# Side-chain edits in a minibinder against bacteriohemerythrin

The target was a bacterial protein, bacteriohemerythrin.

Target sequence: MTYFEWSDKYDLHVDSMNNEHKILISLMNRLHRQNGEGASRAELASTLDELADFTVKHFSDEERYMESIEYPGLHTHKIIHKDLVSTLLDHKAAFDSGGELTDEFFQFLKLWLSAHIRGIDMKYARHANGVSA

Starting binder sequence: QEEESDEEEFFYWLLIKAFFEYLKNNPGKPDAREVRATIRGYFPNFGDLDPDVFDDAMDVVLDILYDLLRQ

Predicted complex (target, then binder):
Amino acid sequence: MTYFEWSDKYDLHVDSMNNEHKILISLMNRLHRQNGEGASRAELASTLDELADFTVKHFSDEERYMESIEYPGLHTHKIIHKDLVSTLLDHKAAFDSGGELTDEFFQFLKLWLSAHIRGIDMKYARHANGVSA
Amino acid sequence: QEEESDEEEFFYWLLIKAFFEYLKNNPGKPDAREVRATIRGYFPNFGDLDPDVFDDAMDVVLDILYDLLRQ
Repeated sequence: MTYFEWSDKYDLHVDSMNNEHKILISLMNRLHRQNGEGASRAELASTLDELADFTVKHFSDEERYMESIEYPGLHTHKIIHKDLVSTLLDHKAAFDSGGELTDEFFQFLKLWLSAHIRGIDMKYARHANGVSA
Repeated sequence: QEEESDEEEFFYWLLIKAFFEYLKNNPGKPDAREVRATIRGYFPNFGDLDPDVFDDAMDVVLDILYDLLRQ
């Protein structure tokens, strides 16, 4: 049973961003699998670090993409990205301090990325497909 | 049209945060009608939003909720 499945619901019709979203999903699935298999705290921390690092990279790449298409909502989107990163880092800090990766955490990850892509990223994708100067 | 994009992103962001808080406070399987009513209560005046923007946002939130309820 796959924790987070890619589907057409996430397709922005922007290949570079779709590919980065698939990488995020893959990292989330790896973390979920490792946790369910009883991987060591060190292994879980390493994967969580990878997820956090790629999230920061992805948001930076996404902001550059939005800039290249002159997306008018770039400023607001950057603010949202900072909030999303801060939230993820709070969960990471809790884990690093001895907390566990709970079912609630994995529901959060899926919701965190699903809603961002489907609710927020789709706006810049529509701009890219329908923008005149 | 471009300013509508900023309002839409801000609204989605608020919905996402409200939905996170709802799930934190309701750790069981949430009832879709109860979630809709609760989130609607957070945004009592949607007068400045395009009705299609609001309906789109609610549909996304409810679709995510439906996926969570099936688990």

All structures and binding effects described here, however plausible, were computed and not measured.

## The faces of binder helices 1 and 3

The first mutant changed Phe20 to Trp, Asp67 to Asn and Leu68 to Val. The takeaway was a large predicted improvement in binding. In binder helix 1, Phe20 had rested on target Phe108 and Leu111; the broader tryptophan ring kept both and reached Glu104 and Gln107. In helix 3, Val68 exchanged a contact with target Gln107 for packing and a backbone hydrogen bond with Lys110, while Asn67 gave up a salt bridge to target Lys9. Wider coverage may have outweighed that loss, although no edit was tested alone. All three were carried into the new baseline.

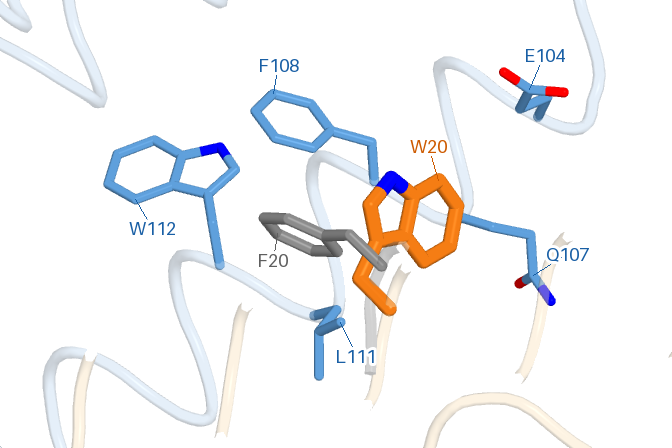
Phe20 to Trp beside target Glu104, Gln107, Phe108 and Leu111, with the old side chain gray, the new one orange and target residues blue. The close-ups each come from a single predicted structure, whose polar contacts are dashed; the text goes by what most predictions agree on, which may be fewer bonds.

After the edits Glu8 to Val, Glu9 to Arg and Ile16 to Val, the binder was predicted to bind far more loosely. It could not be placed reliably on the target. In the baseline, Glu8 formed a salt bridge with target Lys123, Glu9 hydrogen-bonded to target Tyr71 and His77, and Ile16 touched target Ala115. Removing two acids and adding a positive charge near a lysine plausibly disfavored this arrangement.

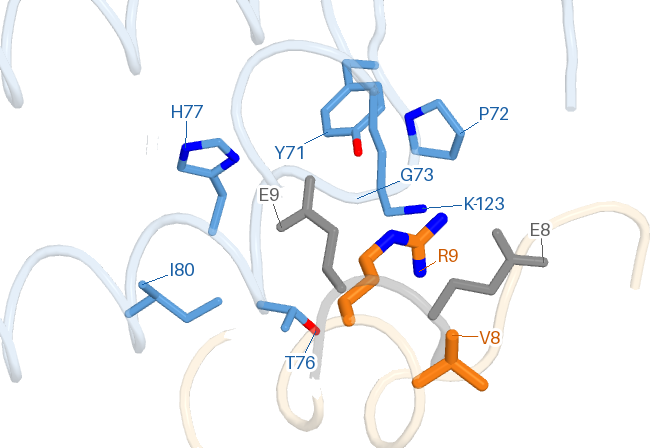
Glu9 to Arg and Glu8 to Val, with target Tyr71, His77 and Lys123.

The predicted effect of Asp6 to Glu, Trp13 to Val and Asp63 to Glu, judged against the baseline, was a large reduction in binding. Glu6 only grazed target Thr76, to which the aspartate had hydrogen-bonded. Trp13 had covered target Ile80, Asp83, Leu84 and Ile120, whereas valine reached only Ile80. Glu63 retained the salt bridges to target Lys9 and Arg118. These contacts did not establish which edit was responsible.

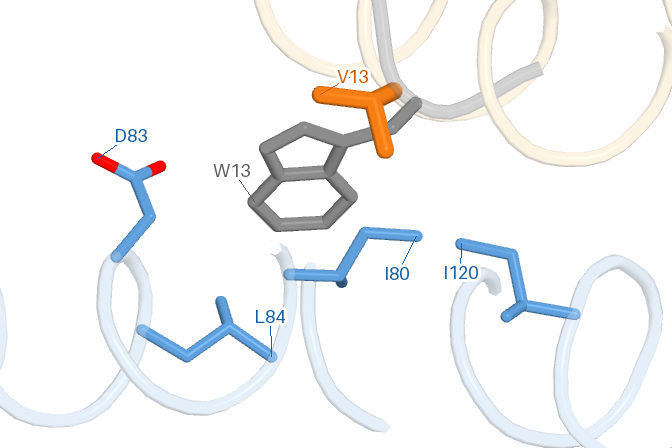
Trp13 to Val, with target Ile80, Asp83, Leu84 and Ile120.

For Asp6 to Glu, Asp63 to Tyr and Val68 to Glu, the computed verdict was much weaker binding. No dependable complex emerged. Tyrosine could not replace the charge that binder Asp63 offered to target Lys9 and Arg118, and glutamate put a charge where Val68 had made a compact contact with target Lys110. Either may have mattered, as may the longer acid near target Thr76.

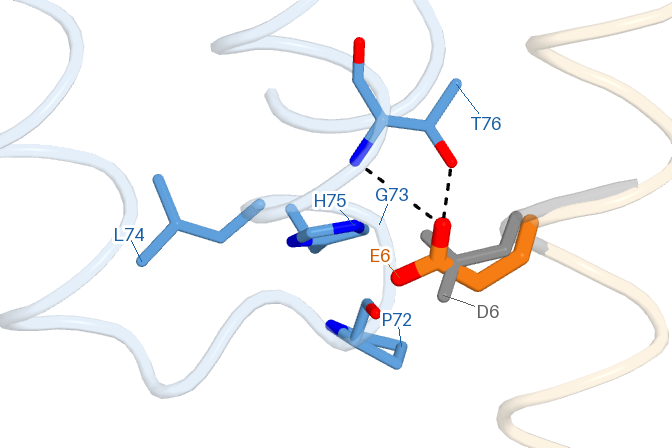
Asp6 to Glu beside target residues Pro72 to Thr76.

## The central helical contacts

With Tyr12 changed to Phe and Trp13 to Thr, the binder likely bound about as before. Phe12 kept the ring's contacts with target Gly119 and Ile120 and added Ala115, suggesting that the hydroxyl was dispensable. Thr13 retained only target Ile80 and lost the hydrogen bond to Asp83. The large ring at binder position 13 thus seemed less important than its footprint implied. The baseline was left unchanged.

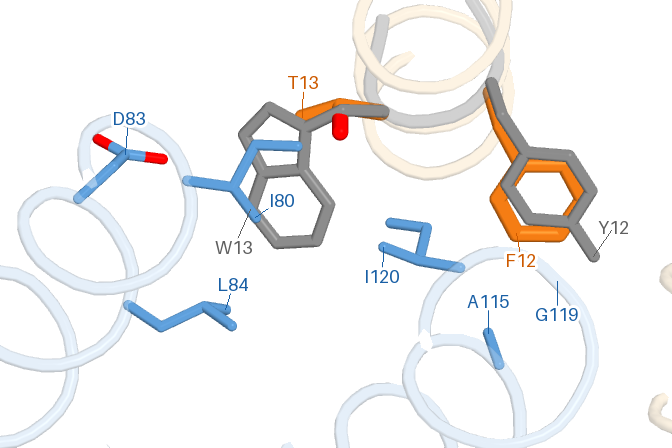
Tyr12 to Phe and Trp13 to Thr, with target Ile80, Asp83, Ala115, Gly119 and Ile120.

Relative to the baseline, Ala18 to Gly and Asp63 to Glu sharply reduced predicted binding. The mutant's position on the target was uncertain. Ala18 had no stable target contact, but glycine tends to destabilize helices. Glu63 had now appeared in two poor mutants, hinting that the site between target Lys9 and Arg118 preferred the shorter acid, though accompanying edits clouded both comparisons.

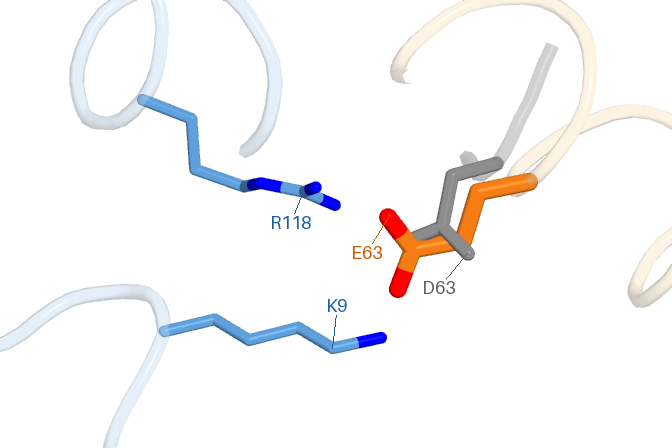
Asp63 to Glu with target Lys9 and Arg118, the mutant laid onto the earlier design's pose.

The upshot of Ile16 to His and Phe19 to Met was that predicted binding deteriorated. His16 kept target Ala115 and added Leu111, and Met19 touched Leu111 as the phenylalanine had. Elsewhere, binder Trp20 lost target Gln107 and Tyr12 lost target Ile120. A polar ring and a flexible chain may have suited this nonpolar patch less well than the residues they replaced.

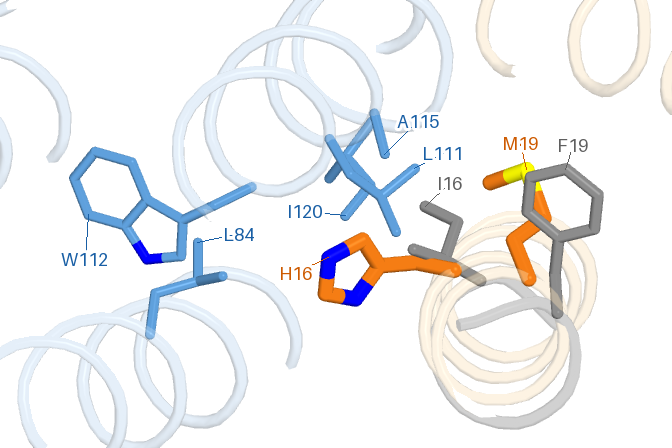
Ile16 to His and Phe19 to Met, with target Leu111, Trp112 and Ala115.

Following Glu9 to Ser and Phe19 to Ile, the binder was expected to bind more loosely. The short serine merely brushed its surroundings, forfeiting the hydrogen bonds to target Tyr71 and His77. Ile19 no longer held a steady contact with target Leu111. Both replacements appeared to lack the necessary reach.

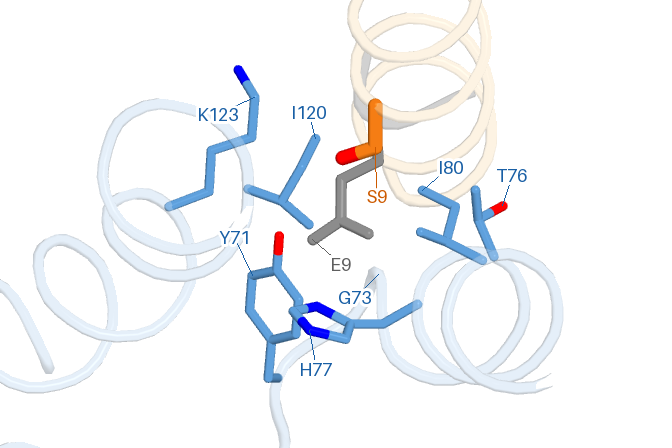
Glu9 to Ser, with target Tyr71, His77, Ile120 and Lys123.

## The binder's ends and the flanking contacts

The effect of Glu2 to Gly and Leu69 to Pro on modelled binding was a reduction. Gly2, in the binder's opening loop, kept little of the contact with target Pro72. Leu69 had lain against target Lys110 and Leu111, but the binder shifted and Pro69 met target Tyr3 instead. Proline, which cannot donate a backbone hydrogen bond, may have distorted the end of helix 3.

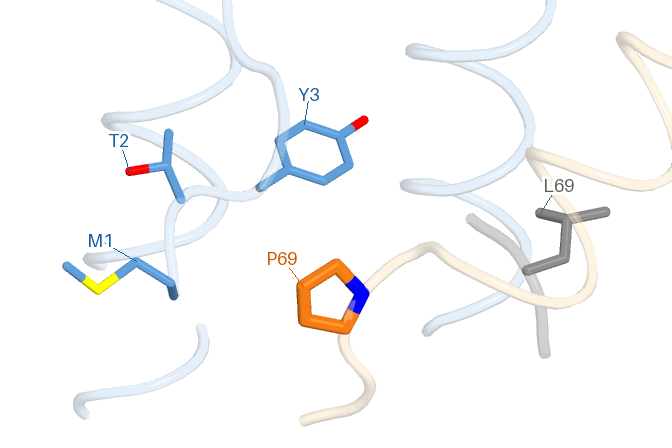
Leu69 to Pro with target Met1, Thr2 and Tyr3, the old binder laid onto the new pose.

For Glu2 to Lys and Ile64 to Leu, the takeaway was weaker predicted binding. Lys2 had no lasting contact with target Pro72, and Leu64 kept target Ala115 but lost Ser114. Nearby, binder Asp63 lost its salt bridge to target Lys9, and Val60 parted from target Arg118. The altered branching at position 64 may have changed how helix 3 was seated.

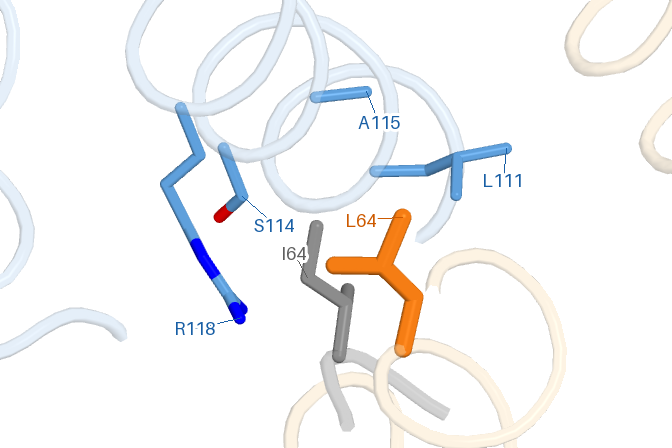
Ile64 to Leu, with target Leu111, Ser114, Ala115 and Arg118.

After Ser5 to Val, Trp13 to Val and Val60 to Leu, the binder likely bound much as the baseline did. Val5 left target Pro72 and only skimmed Thr76, Val13 again reached just target Ile80, and Leu60 preserved the contact with target Arg118. Binder Asp6 gained a salt bridge to target Lys123, which may have offset some losses. A small residue at position 13 had again been tolerated, but these edits were not carried forward.

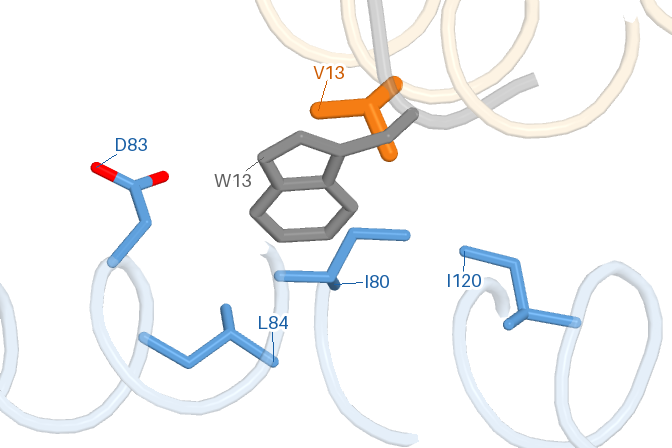
Trp13 to Val among target Ile80, Asp83, Leu84 and Ile120.

Against the baseline, Glu2 to Leu, Glu8 to Met and Leu69 to Gln produced a steep fall in predicted binding. No bound arrangement could be assigned with confidence. Methionine could not sustain the salt bridge to target Lys123, and glutamine offered a polar amide to target Leu111. Both were plausible liabilities, while the consequence of replacing Glu2 beside target Pro72 could not be separated from them.

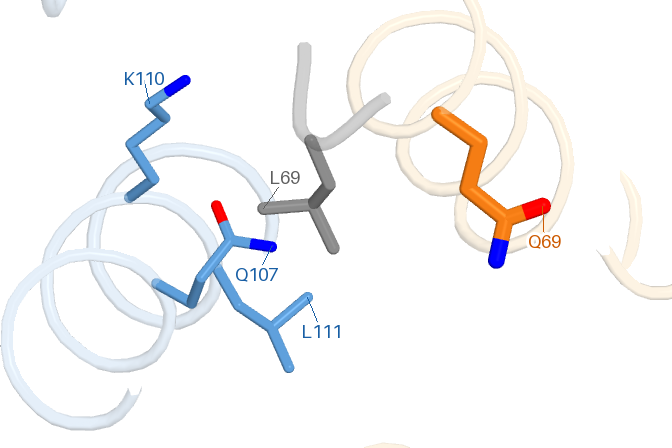
Leu69 to Gln with target Gln107, Lys110 and Leu111, the mutant laid onto the earlier design's pose.

The computed result of Glu9 to Pro and Val68 to Pro was that binding deteriorated greatly. The complex was again poorly defined. The edits removed the acid that hydrogen-bonded to target Tyr71 and His77 and the valine that lay against target Lys110. They also put a proline in each contacting helix, probably disturbing the backbone.

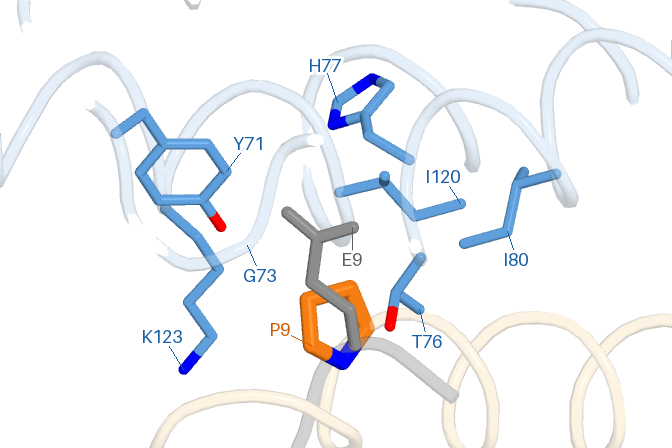
Glu9 to Pro, with target Tyr71, Thr76, His77 and Ile120.

Once Tyr12 was changed to Arg and Gln71 to Thr, the binder was expected to bind far more loosely. It had no well-supported position on the target. The binder's terminal Gln71 had made no stable contact, so suspicion fell mainly on Arg12. It replaced a flat ring over target Gly119 and Ile120 with a flexible cation, close to target Lys123.

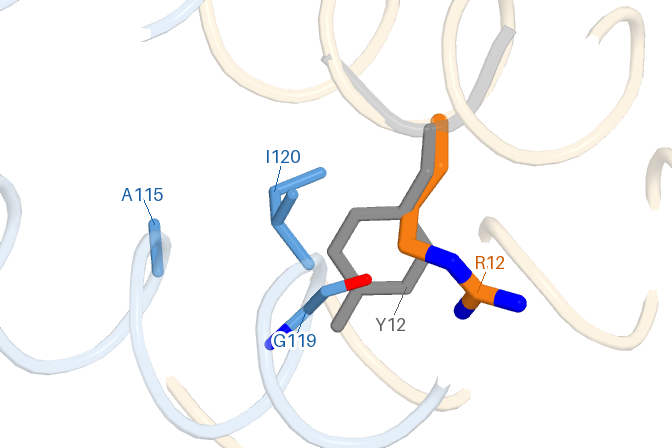
Tyr12 to Arg, with target Ala115, Gly119 and Ile120.

## The Pro72 loop and the Leu111 patch

The effect of Asp6 to Glu and Val60 to Leu was an improvement in predicted binding. Asp6 had touched and hydrogen-bonded to target Thr76; the longer glutamate also reached that residue's backbone and Gly73. Leu60 lay against target Arg118, as valine had. The added reach of Glu6 was a plausible explanation, but both edits had appeared earlier in mutants that did not improve, and neither was isolated. Both entered the baseline.

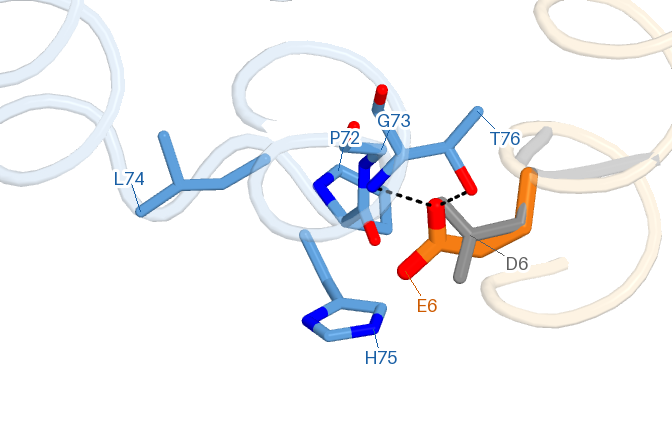
Asp6 to Glu, with target Gly73 and Thr76.

For Ser5 to Phe and Glu9 to Tyr, the takeaway was a large predicted loss of binding. Phe5 spread from target Pro72 onto Tyr71 and Gly73. Tyr9 still hydrogen-bonded to target Tyr71 and His77 and touched more residues, but lost the bond to the His77 backbone. Binder Glu6 also lost its packing against target Gly73 and Thr76. The rings may have crowded this polar site, and broader contact did not compensate for the changes.

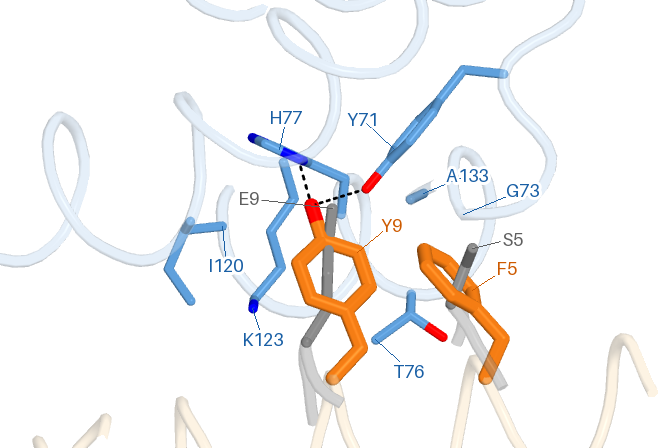
Glu9 to Tyr and Ser5 to Phe, with target Tyr71, Gly73, Thr76 and His77.

After Glu6 to Ser, Tyr12 to Asp and Ile16 to Met, the binder likely bound much more loosely. No reliable bound structure was obtained. Serine was probably too short to reproduce the contacts of Glu6 with target Gly73 and Thr76, and methionine altered the shape facing target Leu111 and Ala115. Asp12, like Arg12, replaced the ring over target Gly119 and Ile120, suggesting that neither charge could substitute for it.

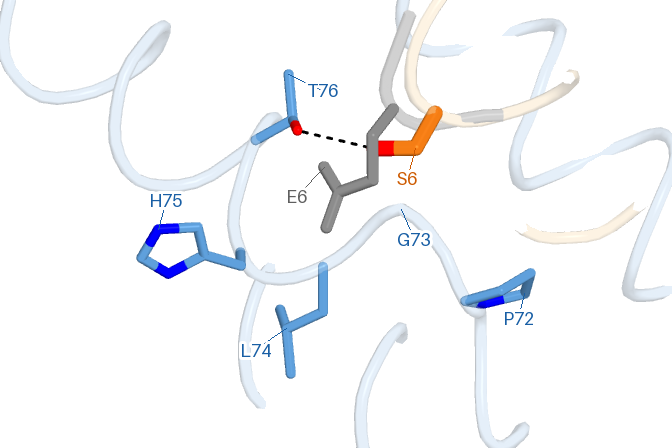
Edit of Glu6 to Ser, beside target Pro72, Gly73 and Thr76.

Compared with the baseline, Phe19 to Val and Trp20 to Ile greatly reduced modelled binding. Val19 scarcely reached target Leu111. Ile20 kept target Phe108 and Leu111 and added Trp112, but lost Glu104 and Gln107. Hydrophobicity alone seemed insufficient here, perhaps because short branched chains could not span the surface covered by the two rings.

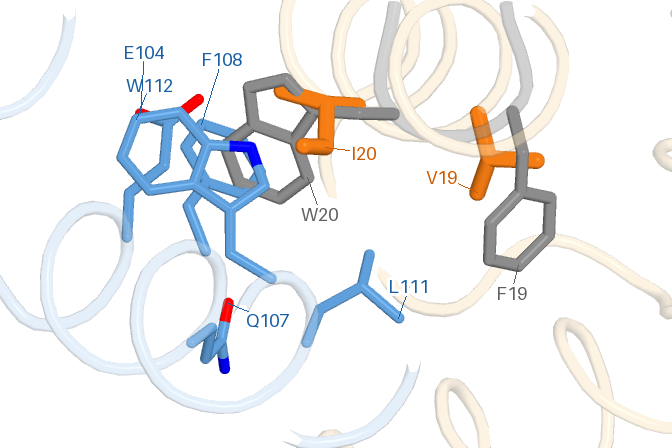
Trp20 to Ile and Phe19 to Val, with target Glu104, Gln107, Phe108, Leu111 and Trp112.

The upshot of Glu2 to Leu and Glu3 to Asn was that predicted binding improved. Leu2 gave up the contact with target Pro72, but Asn3, at a position previously without a steady partner, lay against Pro72 and hydrogen-bonded to its backbone. Binder Ser5 also gained target Tyr71, and Glu8 added packing to its salt bridge with target Lys123. A small amide plausibly suited the exposed loop backbone, although the two edits were not separated. Both were retained.

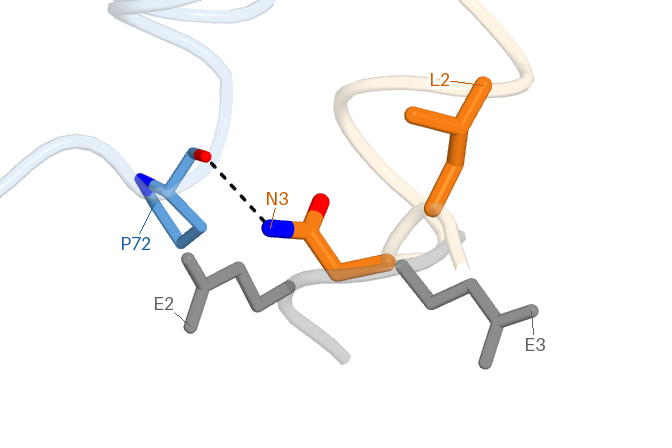
Glu3 to Asn and Glu2 to Leu, with target Pro72.

## The interface as a whole

That mutant was the best design overall, with a confidently modelled interface and far better predicted binding than the start. It carried Leu2, Asn3, Glu6, Trp20, Leu60, Asn67 and Val68.

Final binder sequence: QLNESEEEEFFYWLLIKAFWEYLKNNPGKPDAREVRATIRGYFPNFGDLDPDVFDDAMDLVLDILYNVLRQ

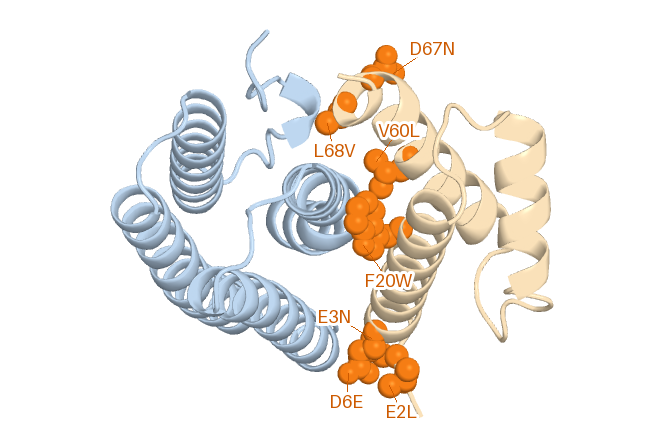
The final complex, with the target pale blue, the binder pale orange and side chains that differ from the start as orange spheres.

Because edits always came in groups, the preferences at single positions remained inferences. The predictions favored a nonpolar center on the binder: Trp20 and Phe19 around target Leu111, Ile16 and Ile64 at target Ala115, an aromatic ring at position 12 over target Gly119 and Ile120, and Val68 and Leu69 beside target Lys110. Around it they favored well-placed acids, namely Glu9 at target Tyr71 and His77, Glu8 at target Lys123, Asp63 between target Lys9 and Arg118, and, more tentatively, Glu6 at target Thr76. The best design also had a small amide reaching the backbone of target Pro72, whereas binder position 13 could accept much smaller side chains than tryptophan.

The predictions disfavored replacing Glu9 or Asp63, charging position 12, exchanging the rings at positions 19 and 20 for aliphatic chains, crowding the target's Pro72 loop with aromatic residues, and placing proline or glycine in the binder's contacting helices.